Interviewer: What is the target, and where does the antibody sit on it?

Designer: It is RsfS, a bacterial ribosomal silencing factor. The site spans strands, helices and loops, with an aromatic and aliphatic patch alongside charged residues. All structures and outcomes here are computed, with no measured affinities behind them.

Interviewer: The target sequence is: MFLNENSLVIAKIAAAAAEDKKAKDTVILNLSKLTLIADYFVITSGDSEPQLKAISNFIMRKLKENKIRLLHYEGKPETGWILLDYGNVIVHIFSKEKRDFYDLEYIWQEAKKIRLLKRKKILKEGKQ

The starting antibody Fv, numbered sequentially along each chain, is: VH: EVTLKESGPALVKPTQTLTLTCTFSGFSLGIGGMILGWIRQPPGKALEWLANILYGIAKHYNPSLKNRLTISKDTSKNQVVLTMTNMDPVDTATYYCARESVSGINVWGQGTMVTVSS VL: DIQMTQSPSSLSASVGDRVTITCLASEDISKDLAWYQQKPGKAPKLLIYAAKSLESGVPSRFSGSGSGTDYTLTISSLQPEDFATYYCQQDYRLPFTFGGGTKVEIK

Modelled complex:
Amino acid sequence: MFLNENSLVIAKIAAAAAEDKKAKDTVILNLSKLTLIADYFVITSGDSEPQLKAISNFIMRKLKENKIRLLHYEGKPETGWILLDYGNVIVHIFSKEKRDFYDLEYIWQEAKKIRLLKRKKILKEGKQ
Amino acid sequence: EVTLKESGPALVKPTQTLTLTCTFSGFSLGIGGMILGWIRQPPGKALEWLANILYGIAKHYNPSLKNRLTISKDTSKNQVVLTMTNMDPVDTATYYCARESVSGINVWGQGTMVTVSS
Amino acid sequence: DIQMTQSPSSLSASVGDRVTITCLASEDISKDLAWYQQKPGKAPKLLIYAAKSLESGVPSRFSGSGSGTDYTLTISSLQPEDFATYYCQQDYRLPFTFGGGTKVEIK
Repeated sequence: MFLNENSLVIAKIAAAAAEDKKAKDTVILNLSKLTLIADYFVITSGDSEPQLKAISNFIMRKLKENKIRLLHYEGKPETGWILLDYGNVIVHIFSKEKRDFYDLEYIWQEAKKIRLLKRKKILKEGKQ
Repeated sequence: EVTLKESGPALVKPTQTLTLTCTFSGFSLGIGGMILGWIRQPPGKALEWLANILYGIAKHYNPSLKNRLTISKDTSKNQVVLTMTNMDPVDTATYYCARESVSGINVWGQGTMVTVSS
Repeated sequence: DIQMTQSPSSLSASVGDRVTITCLASEDISKDLAWYQQKPGKAPKLLIYAAKSLESGVPSRFSGSGSGTDYTLTISSLQPEDFATYYCQQDYRLPFTFGGGTKVEIK
């Protein structure tokens, strides 16, 4: 199975990569019934510019290892918003302040969330 | 490459509604982070941010002009439309369409001069 | 609204001079500060974002600094093509307000 043809698999790889770099509050939004912009948003955050850079670089590395081509990159760690465009999957990496400001989760509040938070919360709490 | 071009009337009478259209192209690299907006500049004066629209849905307005402004995106025509009601001579300015990136306003249209005169 | 106060409002300088322009915000804007250059009859052009990050294609003689409420644009060696009006803008909180501008005239 080609992983680059399954948008949910791409979104889950990106979300897992973010968690491996200690990203905060990672969510996957299913937009496929709401808009033609993308099938999924992966939204996550980091606590510092170096962490935002680490999260973005690791996501890109993991998707490249899975033969998933990056189509567009926008932003930098110092702006507090990095966008990775994989076509049907868009990855948003925010500082806490920028995540609250743009509030994409409110904009897309009708989107179904993929339920990874429960498992991630359990793992996060167990890795002190 | 992203390009933006404003169109609309150059002359408007007081109390009339101004409608400006921004036509954009060159978004071939993706659709993420599309923040399109409007800024104006009265002759010889500073720039004033008016409004933007994020993903064609989330609209933000300058609070001082909120009741007079409406921004919308027509995705079928690659256009963003600004309407401004109850025009007054003090609204005479050059109006710019702009793309706001996550790194500032990095693409500007050439601007269109709107004169409000009786 | 966050008020942006630029100084000076205008200045004259010679080619090769170091030019410094100041922008003060009425509250902490966490380095969410951009600088724009505008030449007569033209749209503004982004120079600096995030207080100190240089936009692609902008000459290295331009630099930005500052934090909190105090920000500075520096042109290390003024060139004839740098004749323009310069604006700061905060992009921390709506509305994204601009400074009043600094007109730089070349002797």

What does heavy Met34→Leu do in CDR-H1?

Designer: Predicted affinity is about the same. Neither side chain keeps a lasting contact with the target, which probably explains the indifference. Met34 stays.

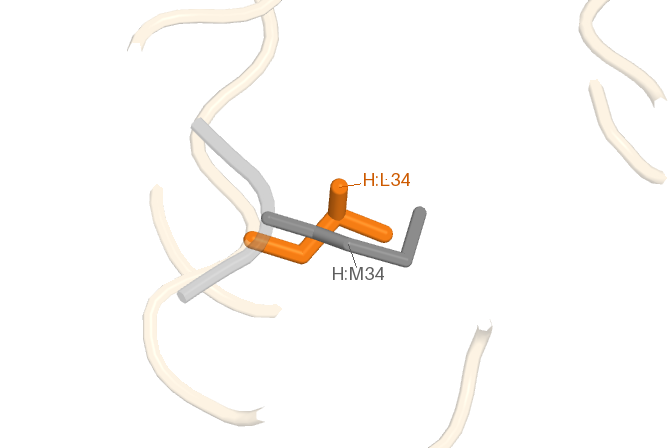
Heavy Met34→Leu is shown with the old side chain gray and the new one orange; target residues, blue in other close-ups, are too distant to appear. Throughout, dashed lines are the polar contacts of just the one model drawn; the discussion ignores those that don't recur across predictions.

Interviewer: And light Asp32→Glu, in CDR-L1?

Designer: It underperforms in silico and is dropped. Light Asp32 forms a salt bridge with target Lys98, whereas the variant cannot be placed reliably. The charge is unchanged, so the extra length may suit that pairing poorly.

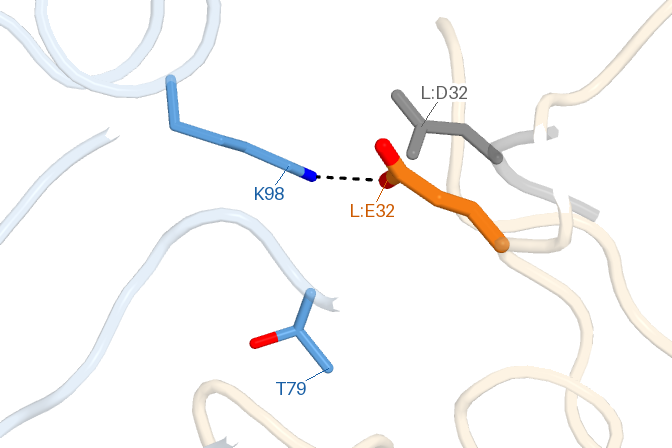
Light Asp32→Glu is shown with target Thr79 and Lys98.

Interviewer: What about heavy Ile57→Asp + Val102→Pro?

Designer: Predicted affinity is lower, so the working design stands. In CDR-H2, Ile57 rests against target Ile107 and Trp108; in CDR-H3, Val102 meets target Glu74, Gly75 and Trp81. The variant's pose is uncertain. A charge beside hydrophobic residues could be costly, but this pair alone cannot assign blame.

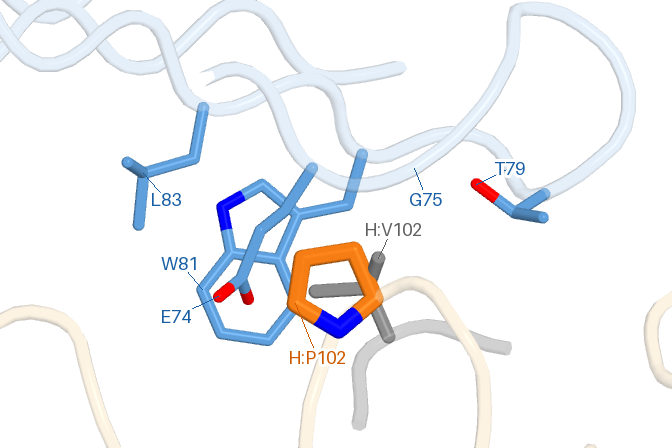
Heavy Val102→Pro is shown with target Glu74, Gly75, Thr79 and Trp81.

Interviewer: How does heavy Ile31→Phe + Ile35→Lys + Ile57→Phe fare?

Designer: It underperforms badly in silico and is set aside. The three isoleucines contact target Ile37, Trp81 and the Ile107 and Trp108 pair, respectively. Added bulk or a buried charge might disrupt that packing, though there is no dependable pose to show it.

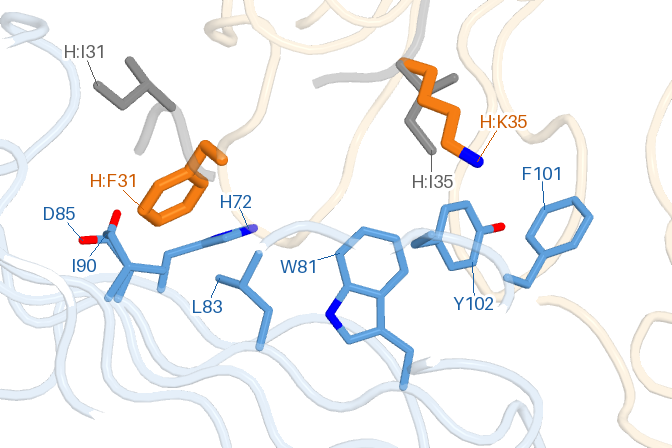
Heavy Ile31→Phe + Ile35→Lys is overlaid on the earlier design's pose, with target His72, Trp81, Leu83 and Tyr102.

Interviewer: And heavy Tyr55→Asn + Ser101→Gly?

Designer: The prediction is essentially level, and neither edit is kept. Tyr55 in CDR-H2 lies against target Ile37, Phe41, Leu104 and Trp108. Asparagine retains Ile37 and Trp108 and hydrogen bonds to the latter, while heavy Ile35 and Leu54 pick up target Tyr102 and Leu104, perhaps offsetting the lost ring. Heavy position 101 only grazes target Glu74 either way.

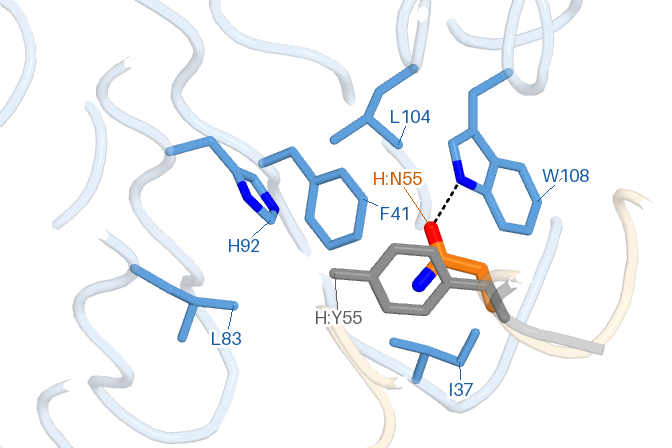
Heavy Tyr55→Asn is shown with target Ile37, Phe41, Leu104 and Trp108.

Interviewer: What happens with heavy Val102→Pro alone?

Designer: Predicted affinity is much higher, and this becomes the working design. Proline keeps valine's contacts with target Glu74 and Trp81, loses Gly75, and adds a backbone hydrogen bond to target Thr79. Heavy Ile35 also reaches target Tyr102. Proline restricts the backbone, so it may hold CDR-H3 in a shape that fits. This also points to Asp57 as the liability in the earlier pair.

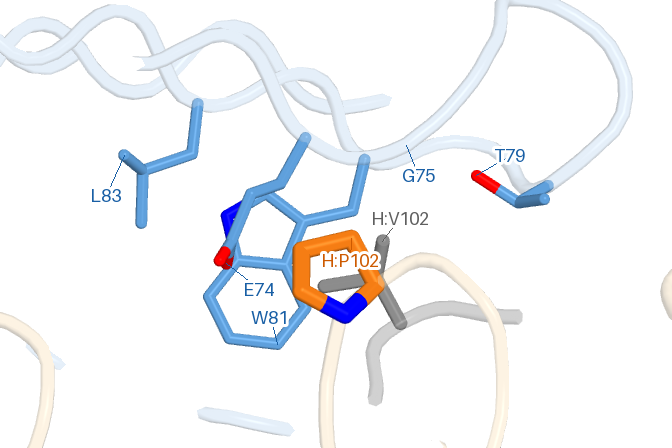
Heavy Val102→Pro appears beside target Glu74, Thr79 and Trp81.

Interviewer: From there, heavy Pro102→Tyr?

Designer: That underperforms by a wide margin in silico, so proline stays. Its packing and hydrogen bond give way to an unresolved pose. Tyrosine may be too large, and it also releases the backbone restraint.

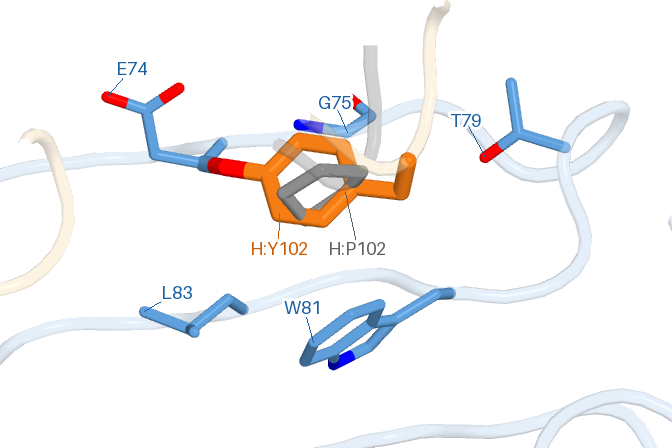
Heavy Pro102→Tyr is shown with target Glu74, Thr79 and Trp81.

Interviewer: What of heavy Pro102→Asn + light Ala50→Leu?

Designer: Predicted affinity falls steeply, and both are discarded. Light Ala50, in CDR-L2, sits against target Glu78 and Thr79, where leucine may crowd, while asparagine removes proline's ring from target Trp81. No trustworthy pose emerges, and the two effects cannot be separated.

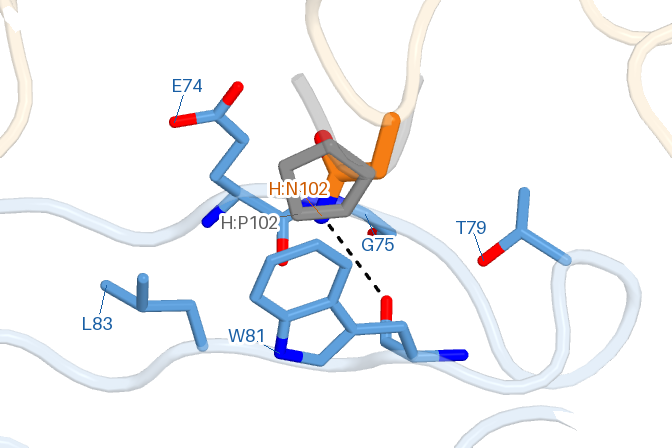
Heavy Pro102→Asn is shown with target Glu74, Thr79 and Trp81.

Interviewer: And heavy Ile31→Lys + Ile35→Trp + Pro102→Ala?

Designer: It greatly underperforms in silico and is not kept. In the working design, heavy Ile31 contacts target Leu83, Asp85 and Ile90, and heavy Ile35 contacts target Trp81 and Tyr102. The variant's placement is unclear; new charge, new bulk and the loss of proline could each contribute.

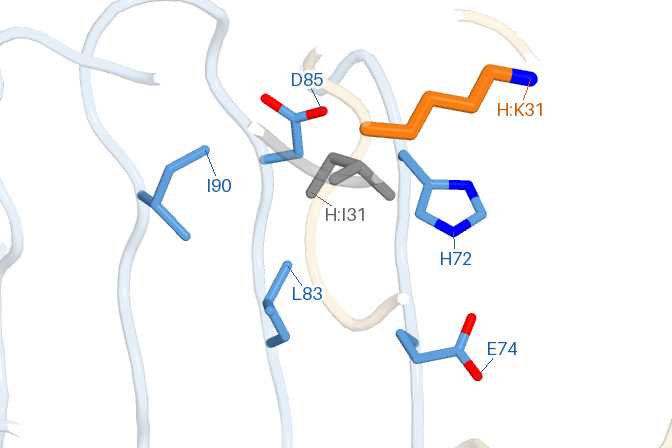
Heavy Ile31→Lys is shown with target His72, Leu83, Asp85 and Ile90.

Interviewer: How about heavy Gly30→Val, in CDR-H1?

Designer: Predicted affinity hardly moves, so glycine remains. Valine packs against target Ile37, which glycine only brushes, but the added contact brings no evident benefit.

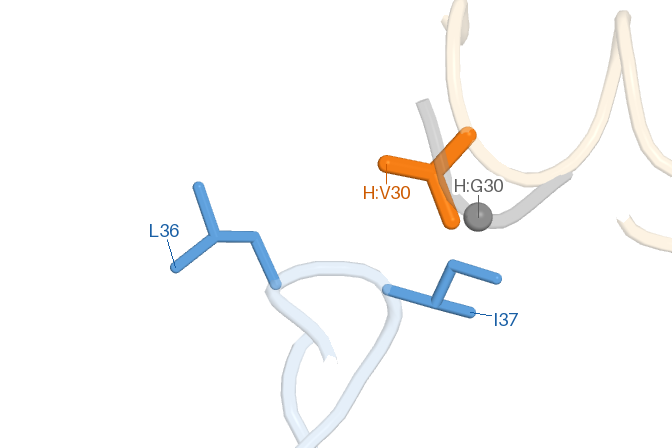
Heavy Gly30→Val is shown with target Leu36 and Ile37.

Interviewer: What does heavy Ile57→Met + Pro102→Gln give?

Designer: Far lower predicted affinity, leaving the working design unchanged. Flexible side chains replace the compact ones facing target Ile107, Trp108 and Trp81, which may loosen both patches. The new contacts cannot be modelled with confidence.

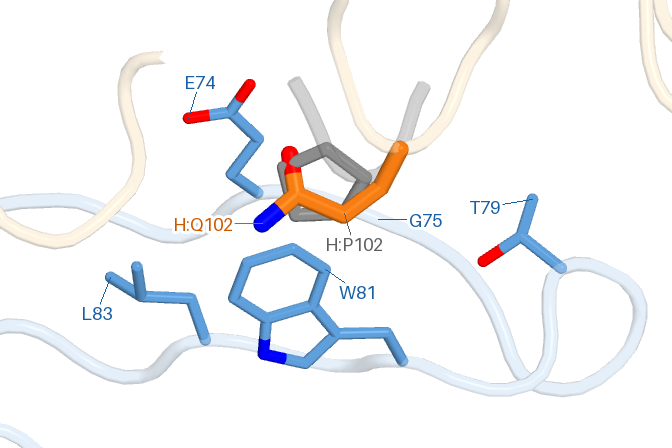
Heavy Pro102→Gln is shown with target Glu74, Thr79 and Trp81.

Interviewer: And heavy Gly30→Leu + Ser103→Thr?

Designer: This variant outperforms in silico, and both edits carry forward. In CDR-H3, Ser103 hydrogen bonds to the backbone of target Gly75; threonine packs against that residue instead, as heavy Pro102 now does too. Leu30 makes no persistent contact. A snugger CDR-H3 is a plausible reason, though neither edit is isolated.

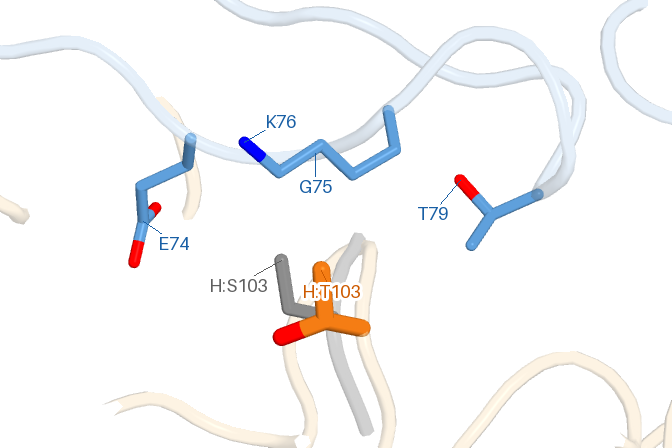
Heavy Ser103→Thr is shown with target Glu74, Gly75, Lys76 and Thr79.

Interviewer: What about heavy Leu30→Gly + Met34→Leu + Ile57→Asp?

Designer: Predicted affinity is much lower, and none is adopted. Heavy Leu30 and Met34 have no stable target contacts to lose, whereas Ile57 covers target Ile107 and Trp108. The pose is undetermined, but aspartate on that hydrophobic surface is again the likeliest cause.

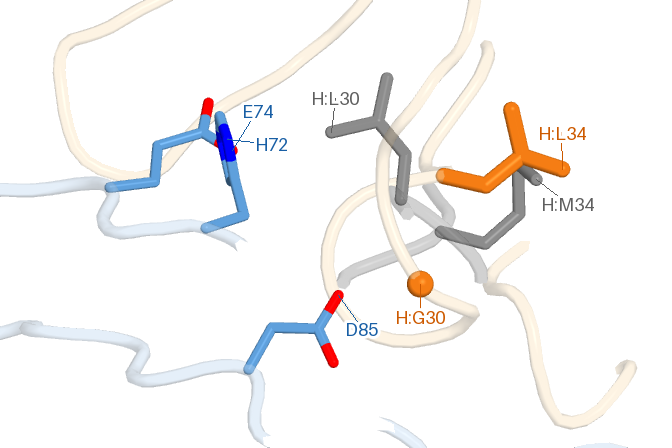
Heavy Leu30→Gly + Met34→Leu is shown with target His72, Glu74 and Asp85.

Interviewer: And heavy Leu30→Gly + light Asp91→Ser + light Tyr92→Arg?

Designer: It outperforms the working design in silico and replaces it. In CDR-L3, Ser91 gives up aspartate's glancing contact with target Lys98, while Arg92 skims target Phe101, as tyrosine does, and also Glu97. Heavy Gly30 brushes target Ile37 and Ile90, and heavy Ile31 gains packing with target His72 and Leu83. A more positive loop may suit Glu97, but such faint contacts do not settle which edit matters.

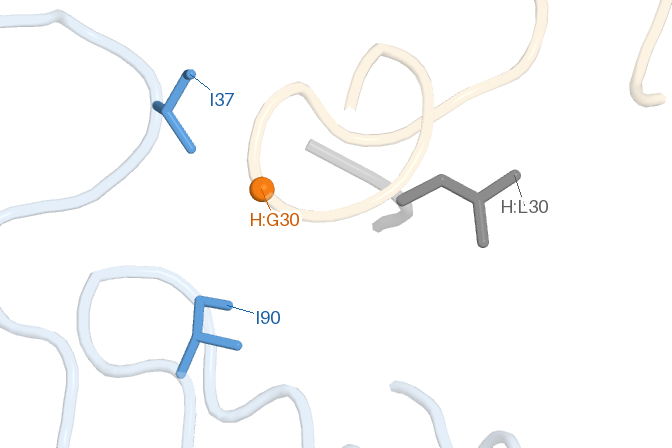
Heavy Leu30→Gly is shown with target Ile37 and Ile90, the old binder overlaid on the new pose.

Interviewer: Which design ranks highest overall?

Designer: That one, with a confidently modelled interface and predicted affinity far above the start. It carries heavy Val102→Pro + Ser103→Thr and light Asp91→Ser + Tyr92→Arg.

Its sequence is: VH: EVTLKESGPALVKPTQTLTLTCTFSGFSLGIGGMILGWIRQPPGKALEWLANILYGIAKHYNPSLKNRLTISKDTSKNQVVLTMTNMDPVDTATYYCARESPTGINVWGQGTMVTVSS VL: DIQMTQSPSSLSASVGDRVTITCLASEDISKDLAWYQQKPGKAPKLLIYAAKSLESGVPSRFSGSGSGTDYTLTISSLQPEDFATYYCQQSRRLPFTFGGGTKVEIK

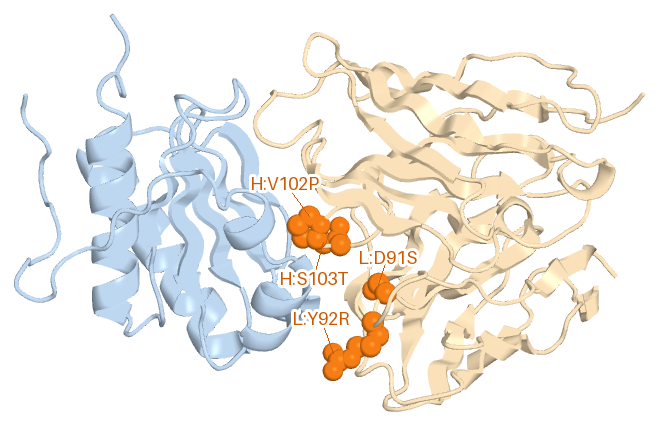
The final complex is shown with the target pale blue, the binder pale orange and side chains that differ from the start as orange spheres.

Interviewer: So what does this target want from a binder?

Designer: Most clearly, the predictions favor proline at heavy 102, against target Glu74, Gly75 and Trp81. They also favor isoleucines at heavy 31, 35 and 57 over the hydrophobic surface, although those positions change only in combinations. Heavy Tyr55 packs broadly around target Trp108, yet asparagine is tolerated there alongside heavy Gly101. Salt bridges join heavy Arg99 to target Glu74 and light Asp32 to target Lys98, and light Phe96 meets target Phe101. Heavy Thr103, light Ser91 and light Arg92 are favored as parts of grouped edits.

The predictions argue against replacing heavy Pro102, placing an acid at heavy 57 or lengthening light Asp32, and less certainly against charge or bulk at heavy 31 and 35.